The target is an ABC-type glycine betaine transport system substrate-binding domain-containing protein from Desulfuromonadales.

Target sequence: MVSSFAAVKKQLPFLRHGLGLIPIWVLVTALFFPHPAQACYGPKLYVGVGSDSLDSVFYELVSLYVREKTGVETVRVELKGKSPLDALEDEEVDLVPVETPAAGFDVLIGVGDLIYLLSGPRPLHDLQFTTVAPALRKLGSLLTAEQLAGLRDRVQQGKPPAAEARRFLMSQRWI

Starting minibinder: EGFFENFFEDFEGDDDGEEFFERFREAFDEFNRERRENEGREGEEEYRERRREEYRRMNEAMRYFRERYPEEFQEFLALFE

Predicted starting complex, target first:
Amino acid sequence: MVSSFAAVKKQLPFLRHGLGLIPIWVLVTALFFPHPAQACYGPKLYVGVGSDSLDSVFYELVSLYVREKTGVETVRVELKGKSPLDALEDEEVDLVPVETPAAGFDVLIGVGDLIYLLSGPRPLHDLQFTTVAPALRKLGSLLTAEQLAGLRDRVQQGKPPAAEARRFLMSQRWI
Amino acid sequence: EGFFENFFEDFEGDDDGEEFFERFREAFDEFNRERRENEGREGEEEYRERRREEYRRMNEAMRYFRERYPEEFQEFLALFE
């Protein structure tokens, strides 16, 4: 029997049904997609953070408090020497801790003169984040500079920032 | 369980803003309680998909809340202050 013509014909219709492209592409994409370790099921707020102990523990306080009160997740964005104000202006982040407030950005938290949390537009104006600013203002009204400096010092001594923030917030019953 | 799944079926014009406030607050609290009770399941795709759907429905209810009952919506926000 003549088999070469039939074999070629049968292969062409198979390829045109998209079985080789769409299913394979979907499977390959699924295999190479990162598996997030955190809950990632809504929009997130991006927080630009420096590498020091104060920024680290303050981020963990903000992140845990916001998540527990509002359900909104945050993402820590390492600034790596980029100016916090530049990161806000460029809309690379939504929130940044700074040592001095800056004109043109709202302050959601001020802890004595130790640290301030500046906000870009999304936490203030995006409906999906509407609960965040009031929660952050409450956290700021509760937190004293003495408490925050104590947490910074413990982290400088080697304590993990996330664990220290959680222990503190639970001990105060703020979460 | 979908705390917001049937939420809009009961938003007929007969409900007052105080009843809507209490229903929304309860669903919001249950949505967040579920997250806390299921920490560690974030790697499960079925769980993530359910949470994404619930979050979308919650935001739709929140938009309605703000538009229909703006005074009660401000009272809801005050719970976070």

All structures and binding effects here are computed rather than measured, and may be mistaken.

Problem: The binder's Arg66 rests against target Leu127, and its Leu77 against target Thr130 and Thr131. Is the R66V, L77M variant predicted to bind better, worse or the same as the starting design, our baseline?

Solution: Far worse, so the baseline stays. The variant cannot be placed reliably on the target. Valine may be too short to reach target Leu127, but either mutation could be responsible.

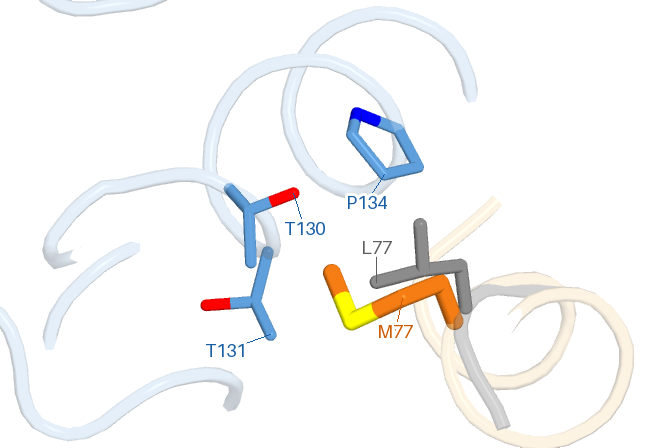
L77M overlaid on the baseline pose near target Thr130, Thr131 and Pro134, with the old side chain gray, the new one orange and target residues blue. Dashes in these pictures mark polar contacts in a single prediction; the discussion ignores those that don't recur across predictions.

Problem: Binder Arg48, in helix 3, lies against target Tyr41. Does predicted binding survive R48D intact?

Solution: Yes, it is about the same, and the baseline is retained. Aspartate still meets target Tyr41 despite the charge reversal, suggesting that this contact does not need a positive side chain.

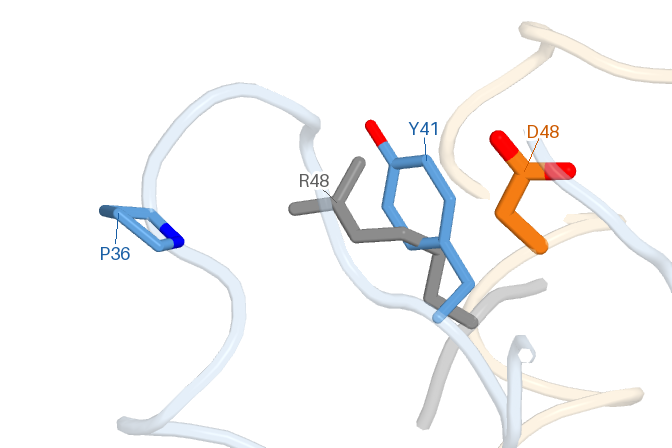
R48D beside target Pro36 and Tyr41.

Problem: Binder Phe28 touches target Thr70, binder Arg66 touches target Leu127, and binder Phe80 nestles among target Lys69, Thr70, Thr131, Pro134 and Ala135. Is it true, as my colleague thinks, that F28M, R66E and F80P together weaken predicted binding?

Solution: Yes, greatly, and none is kept. No dependable bound arrangement emerges. Proline removes a broad aromatic surface and may distort helix 4, though its effect cannot be separated from the others.

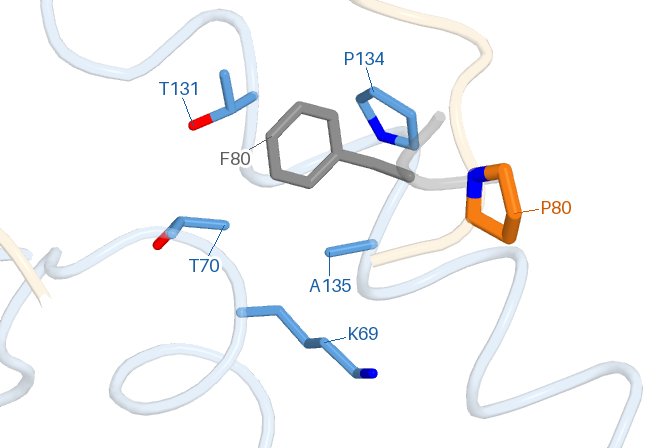
F80P overlaid on the baseline pose among target Lys69, Thr70, Thr131, Pro134 and Ala135.

Problem: In the binder, Asn6 has no steady target contact, while Arg48 and Met62 meet the target's Tyr41 and Leu127, respectively. Quick question: do N6K, R48Q and M62L improve predicted binding?

Solution: Yes, it goes up, and all three enter the baseline. Binder Leu62 spans target Leu127 and Thr130, and binder Phe76 gains contact with target Thr131. The binder's Gln48 only grazes target Cys40 and Tyr41, and its Lys6 stays unengaged. Snugger nonpolar packing by leucine is a plausible cause, but no mutation is tested alone.

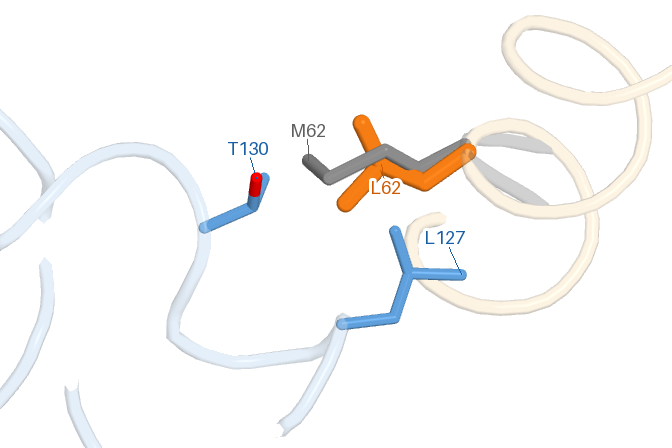
M62L near target Leu127 and Thr130, with the old binder overlaid on the new pose.

Problem: Binder Phe28, in helix 2, leans on target Thr70. Give me a call on F28L: keep, cut or indifferent?

Solution: Cut; predicted binding worsens sharply. Leucine makes no lasting target contact, and binder Arg35 loses its hydrogen bond to the backbone of target Arg67. The aromatic ring probably supplies reach and surface that a smaller hydrophobic side chain lacks.

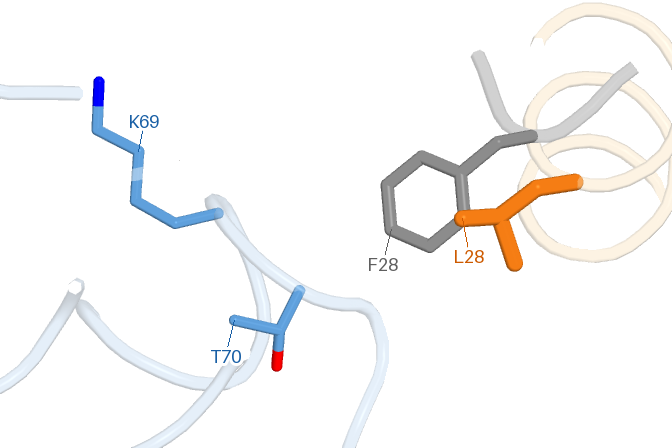
F28L beside target Lys69 and Thr70.

Problem: Binder Tyr55 sits against target Pro43 and hydrogen-bonds to the backbone of target Gln128; binder Glu60 has no regular target partner. With Y55F and E60H, is predicted binding better, worse or the same?

Solution: Worse, so both are dropped. Binder Phe55 touches target Pro43 and Val72 but lacks the hydroxyl for the hydrogen bond, and binder His60 remains unengaged. A wholly nonpolar ring may suit this partly polar spot less well, although E60H could also contribute.

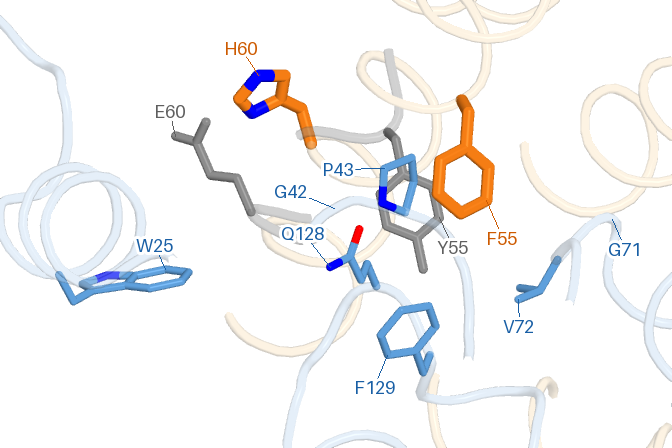
Y55F and E60H with target residues including Pro43, Val72 and Gln128.

Problem: The binder's Phe8 and Glu60 lack steady target contacts, whereas its Phe80 links target Lys69 and Thr70 with target Thr131, Pro134 and Ala135. Does modelled binding survive F8L, E60R and F80I intact?

Solution: No, it weakens greatly, and the baseline stands. The binder's Leu8 and Arg60 remain unengaged, and its Ile80 loses target Lys69 and Thr70. Binder Leu62 and Phe73 also let go of target Leu127 and Thr130, respectively. New contacts, including a hydrogen bond from binder Asn32 to the backbone of target Gly71, do not compensate. Isoleucine may be too small to bridge both target helices, though the accompanying mutations cloud that inference.

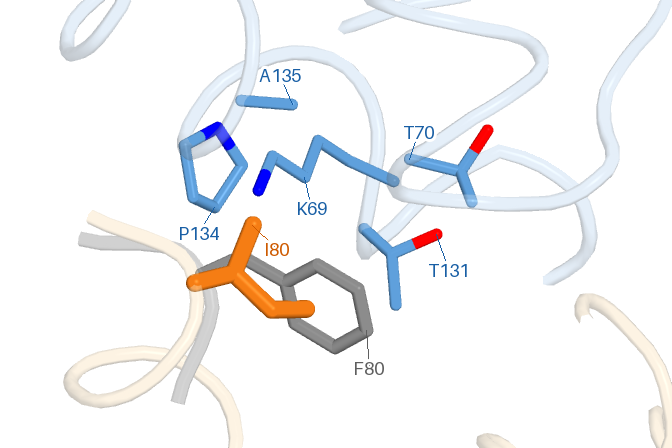
F80I among target Lys69, Thr70, Thr131, Pro134 and Ala135.

Problem: Binder Leu62, in helix 3, contacts target Leu127 and Thr130. My colleague expects the L62I variant to bind more poorly than the baseline. Do the predictions agree?

Solution: Yes, by a wide margin, so leucine stays. Here isoleucine touches target Thr130 but not Leu127. Since the two side chains are equal in size, shape probably matters: branching next to the backbone may fit this helical position less comfortably.

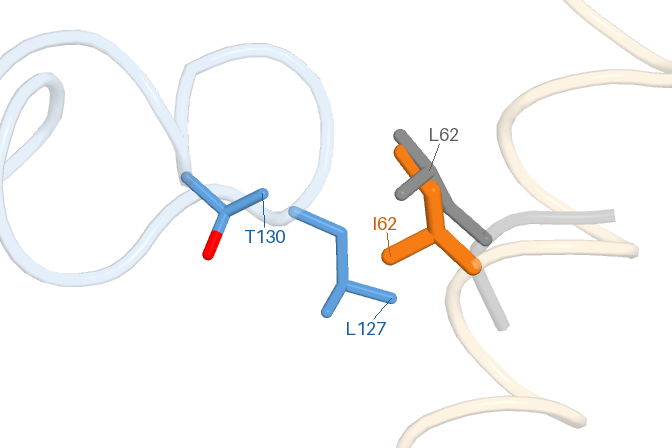
L62I beside target Leu127 and Thr130.

Problem: Binder Phe11, in a loop, has no stable target contact. Binder Phe28 meets target Thr70, and binder Tyr55 engages target Pro43 and the Gln128 backbone. Do F11L, F28S and Y55W raise predicted binding?

Solution: No, it falls steeply, and all are discarded. The binder shifts, its Trp55 touching target Pro43, Gly71 and Val72 without the hydrogen bond, while its Leu11 and Ser28 find no partner. Given the F28L result, losing that ring could explain much of the drop, so tryptophan's own effect is unclear.

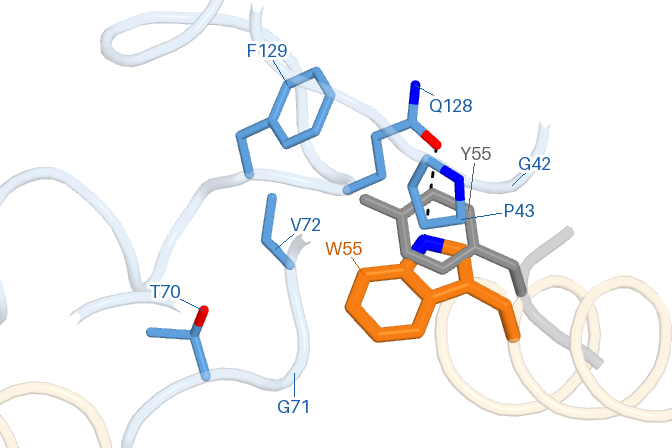
Y55W with target residues including Pro43, Gly71, Val72 and Gln128.

Problem: Binder Arg36 lies along target Glu68 and forms a salt bridge with it; binder Arg56 makes no consistent target contact. What is your call on R36V with R56Y: keep, cut or indifferent?

Solution: Cut; computed binding worsens. Neither new side chain holds on to the target. The lost salt bridge is the likeliest cause, since short, neutral valine cannot pair with glutamate, but R56Y is not ruled out.

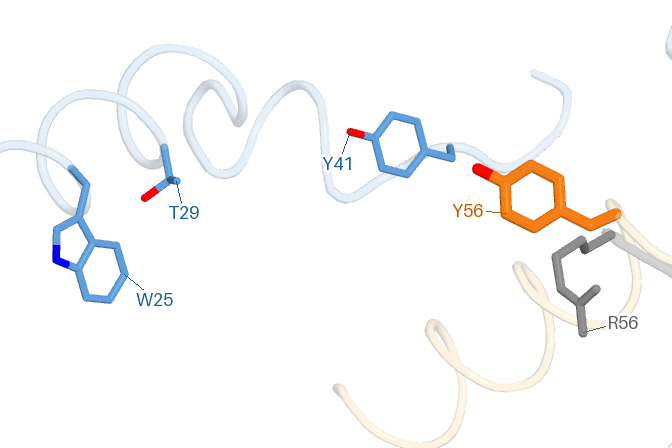
R56Y with target Trp25, Thr29 and Tyr41.

Problem: The binder's Arg56 is unengaged, its Arg66 rests on target Leu127, and its terminal Glu81 brushes target Pro134 and Lys138. Is the R56L, R66I, E81M variant expected to bind better, worse or the same?

Solution: Far worse, leaving the baseline unchanged. Its placement is too uncertain for contacts to be read. The variants containing R66V and R66E behave likewise, which suggests that arginine's length or charge matters here, although it is never replaced alone.

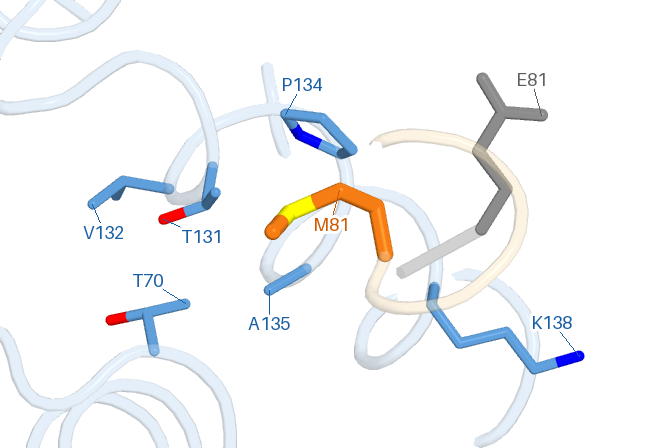
E81M overlaid on the baseline pose, with target residues including Pro134, Ala135 and Lys138.

Problem: In the baseline, binder Phe8 and Arg51 have no steady target contact, and binder Leu77 covers target Thr130 and Thr131. Does predicted binding come through F8L, R51M and L77V intact?

Solution: Yes, it is comparable, and the mutations are not adopted. Binder Met51 and Tyr55 pick up target Tyr41, while binder Leu8 stays unengaged. Binder Val77 only skims target Thr130 and Pro134, and binder Leu62 loses target Thr130. Packing gains and losses may cancel, or each may matter little.

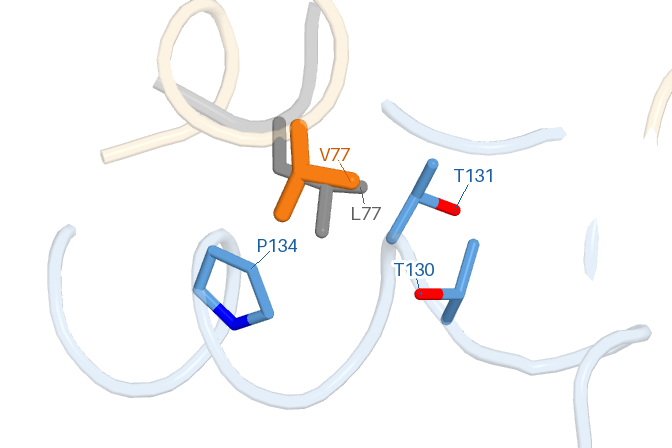
L77V near target Thr130, Thr131 and Pro134.

Problem: Binder Phe8 and Phe11 have no regular target partners, while binder Leu62 touches target Leu127 and Thr130. Is my colleague right that F8D, F11L and L62I lower predicted binding?

Solution: Yes, it weakens, and the baseline holds. Binder Asp8 and Leu11 remain unengaged, and this time binder Ile62 keeps both target partners, so the contacts do not explain the decline. Isoleucine's shape may again be a poor fit, or removing the phenylalanines may unsettle the binder's fold.

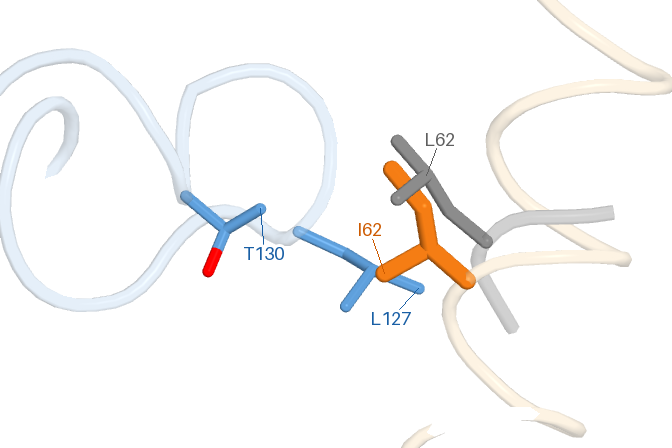
L62I with target Leu127 and Thr130.

Problem: The binder's Glu45 lacks a steady target contact, its Arg52 grazes target Ala39, Cys40 and Gly42, and its Glu81 grazes target Pro134 and Lys138. Do E45D, R52G and E81Y strengthen modelled binding?

Solution: No, it stays about the same, and none is carried forward. In a shifted pose, binder Gly52 forms a backbone-to-backbone hydrogen bond with target Cys40, and binder Tyr81 settles against target Pro134. Binder Asp45 is unengaged, and binder Phe80 loses target Ala135. The added contacts apparently bring no net benefit.

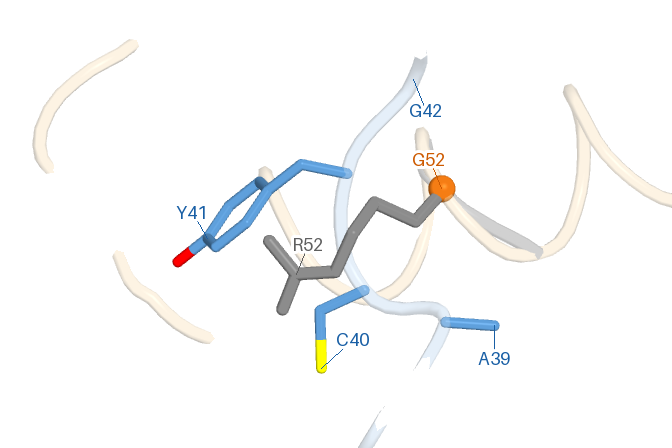
R52G near target Ala39, Cys40, Tyr41 and Gly42, with the old binder overlaid on the new pose.

Problem: Binder Asn32, in helix 2, makes only glancing contact with target Lys69, Thr70 and Gly71. Give me a call on N32L: keep, cut or indifferent?

Solution: Keep; predicted binding improves, and this becomes the baseline. The binder shifts and its Leu32 presses against target Lys69 and Thr70, although binder Arg35 loses its hydrogen bond to the backbone of target Arg67. Lysine's hydrocarbon stem and threonine's methyl group offer nonpolar surface, which leucine probably covers better than asparagine does.

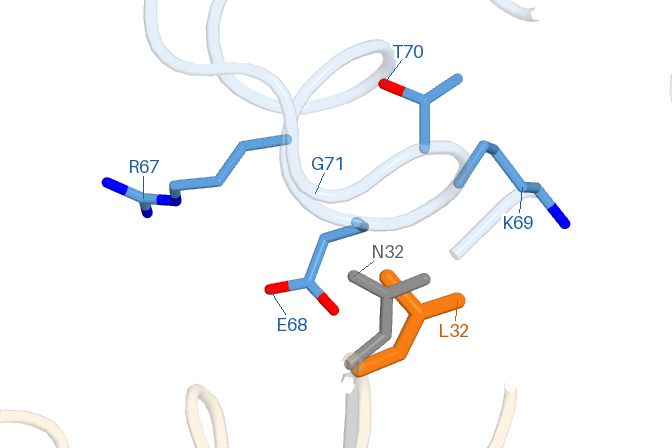
N32L near target Arg67 through Gly71, with the old binder overlaid on the new pose.

Problem: Binder Tyr55 now contacts target Pro43, Val72 and Gln128, hydrogen-bonding to the backbone of the last; binder Tyr64 has no stable target contact. With Y55H and Y64I, is predicted binding better, worse or the same?

Solution: Better, and both are kept. Binder His55 retains only target Pro43, binder Ile64 is unengaged, and binder Arg35 switches its salt bridge from target Glu68 to target Glu73. The tyrosine's hydrogen bond thus appears dispensable. A smaller polar ring or the new charge pairing may help, but neither mutation can be credited alone.

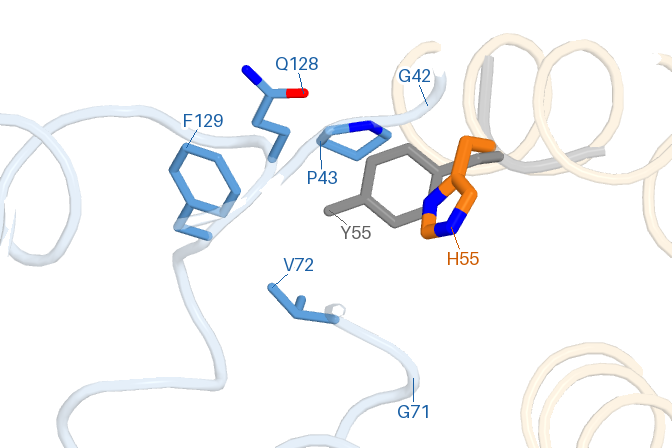
Y55H with target residues including Pro43, Val72 and Gln128.

The best design overall carries N6K, N32L, R48Q, Y55H, M62L and Y64I. Its interface is modelled with confidence, and it is predicted to bind far better than the start.

Final sequence: EGFFEKFFEDFEGDDDGEEFFERFREAFDEFLRERRENEGREGEEEYQERRREEHRRMNEALRIFRERYPEEFQEFLALFE

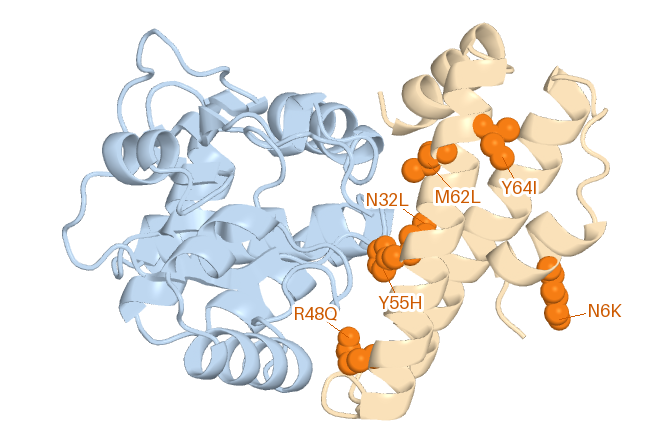
The whole final complex, with the target pale blue, the binder pale orange and side chains that differ from the start as orange spheres.

The predictions favor hydrophobic coverage of two neighboring target patches. At target Lys69 and Thr70, they favor phenylalanine at binder position 28 and leucine at 32. Along target Leu127, Thr130 and Thr131, they favor the binder's Leu62, supported by its Phe73, Phe76, Leu77 and probably the long side chain of its Arg66. Binder Phe80 joins the patches with a broad ring that also reaches target Pro134 and Ala135.

Around this core, the favored design pairs binder Arg35 and Arg36 with target Glu73 and Glu68, sets binder Asn59 against target Gln128, and places a polar ring, binder His55, on target Pro43. Binder positions 48, 51 and 52 appear tolerant. The predictions argue most directly against shrinking binder Phe28 or putting isoleucine at 62. Less certainly, because these mutations come in combinations, they also discourage replacing binder Arg36, Arg66 or Phe80.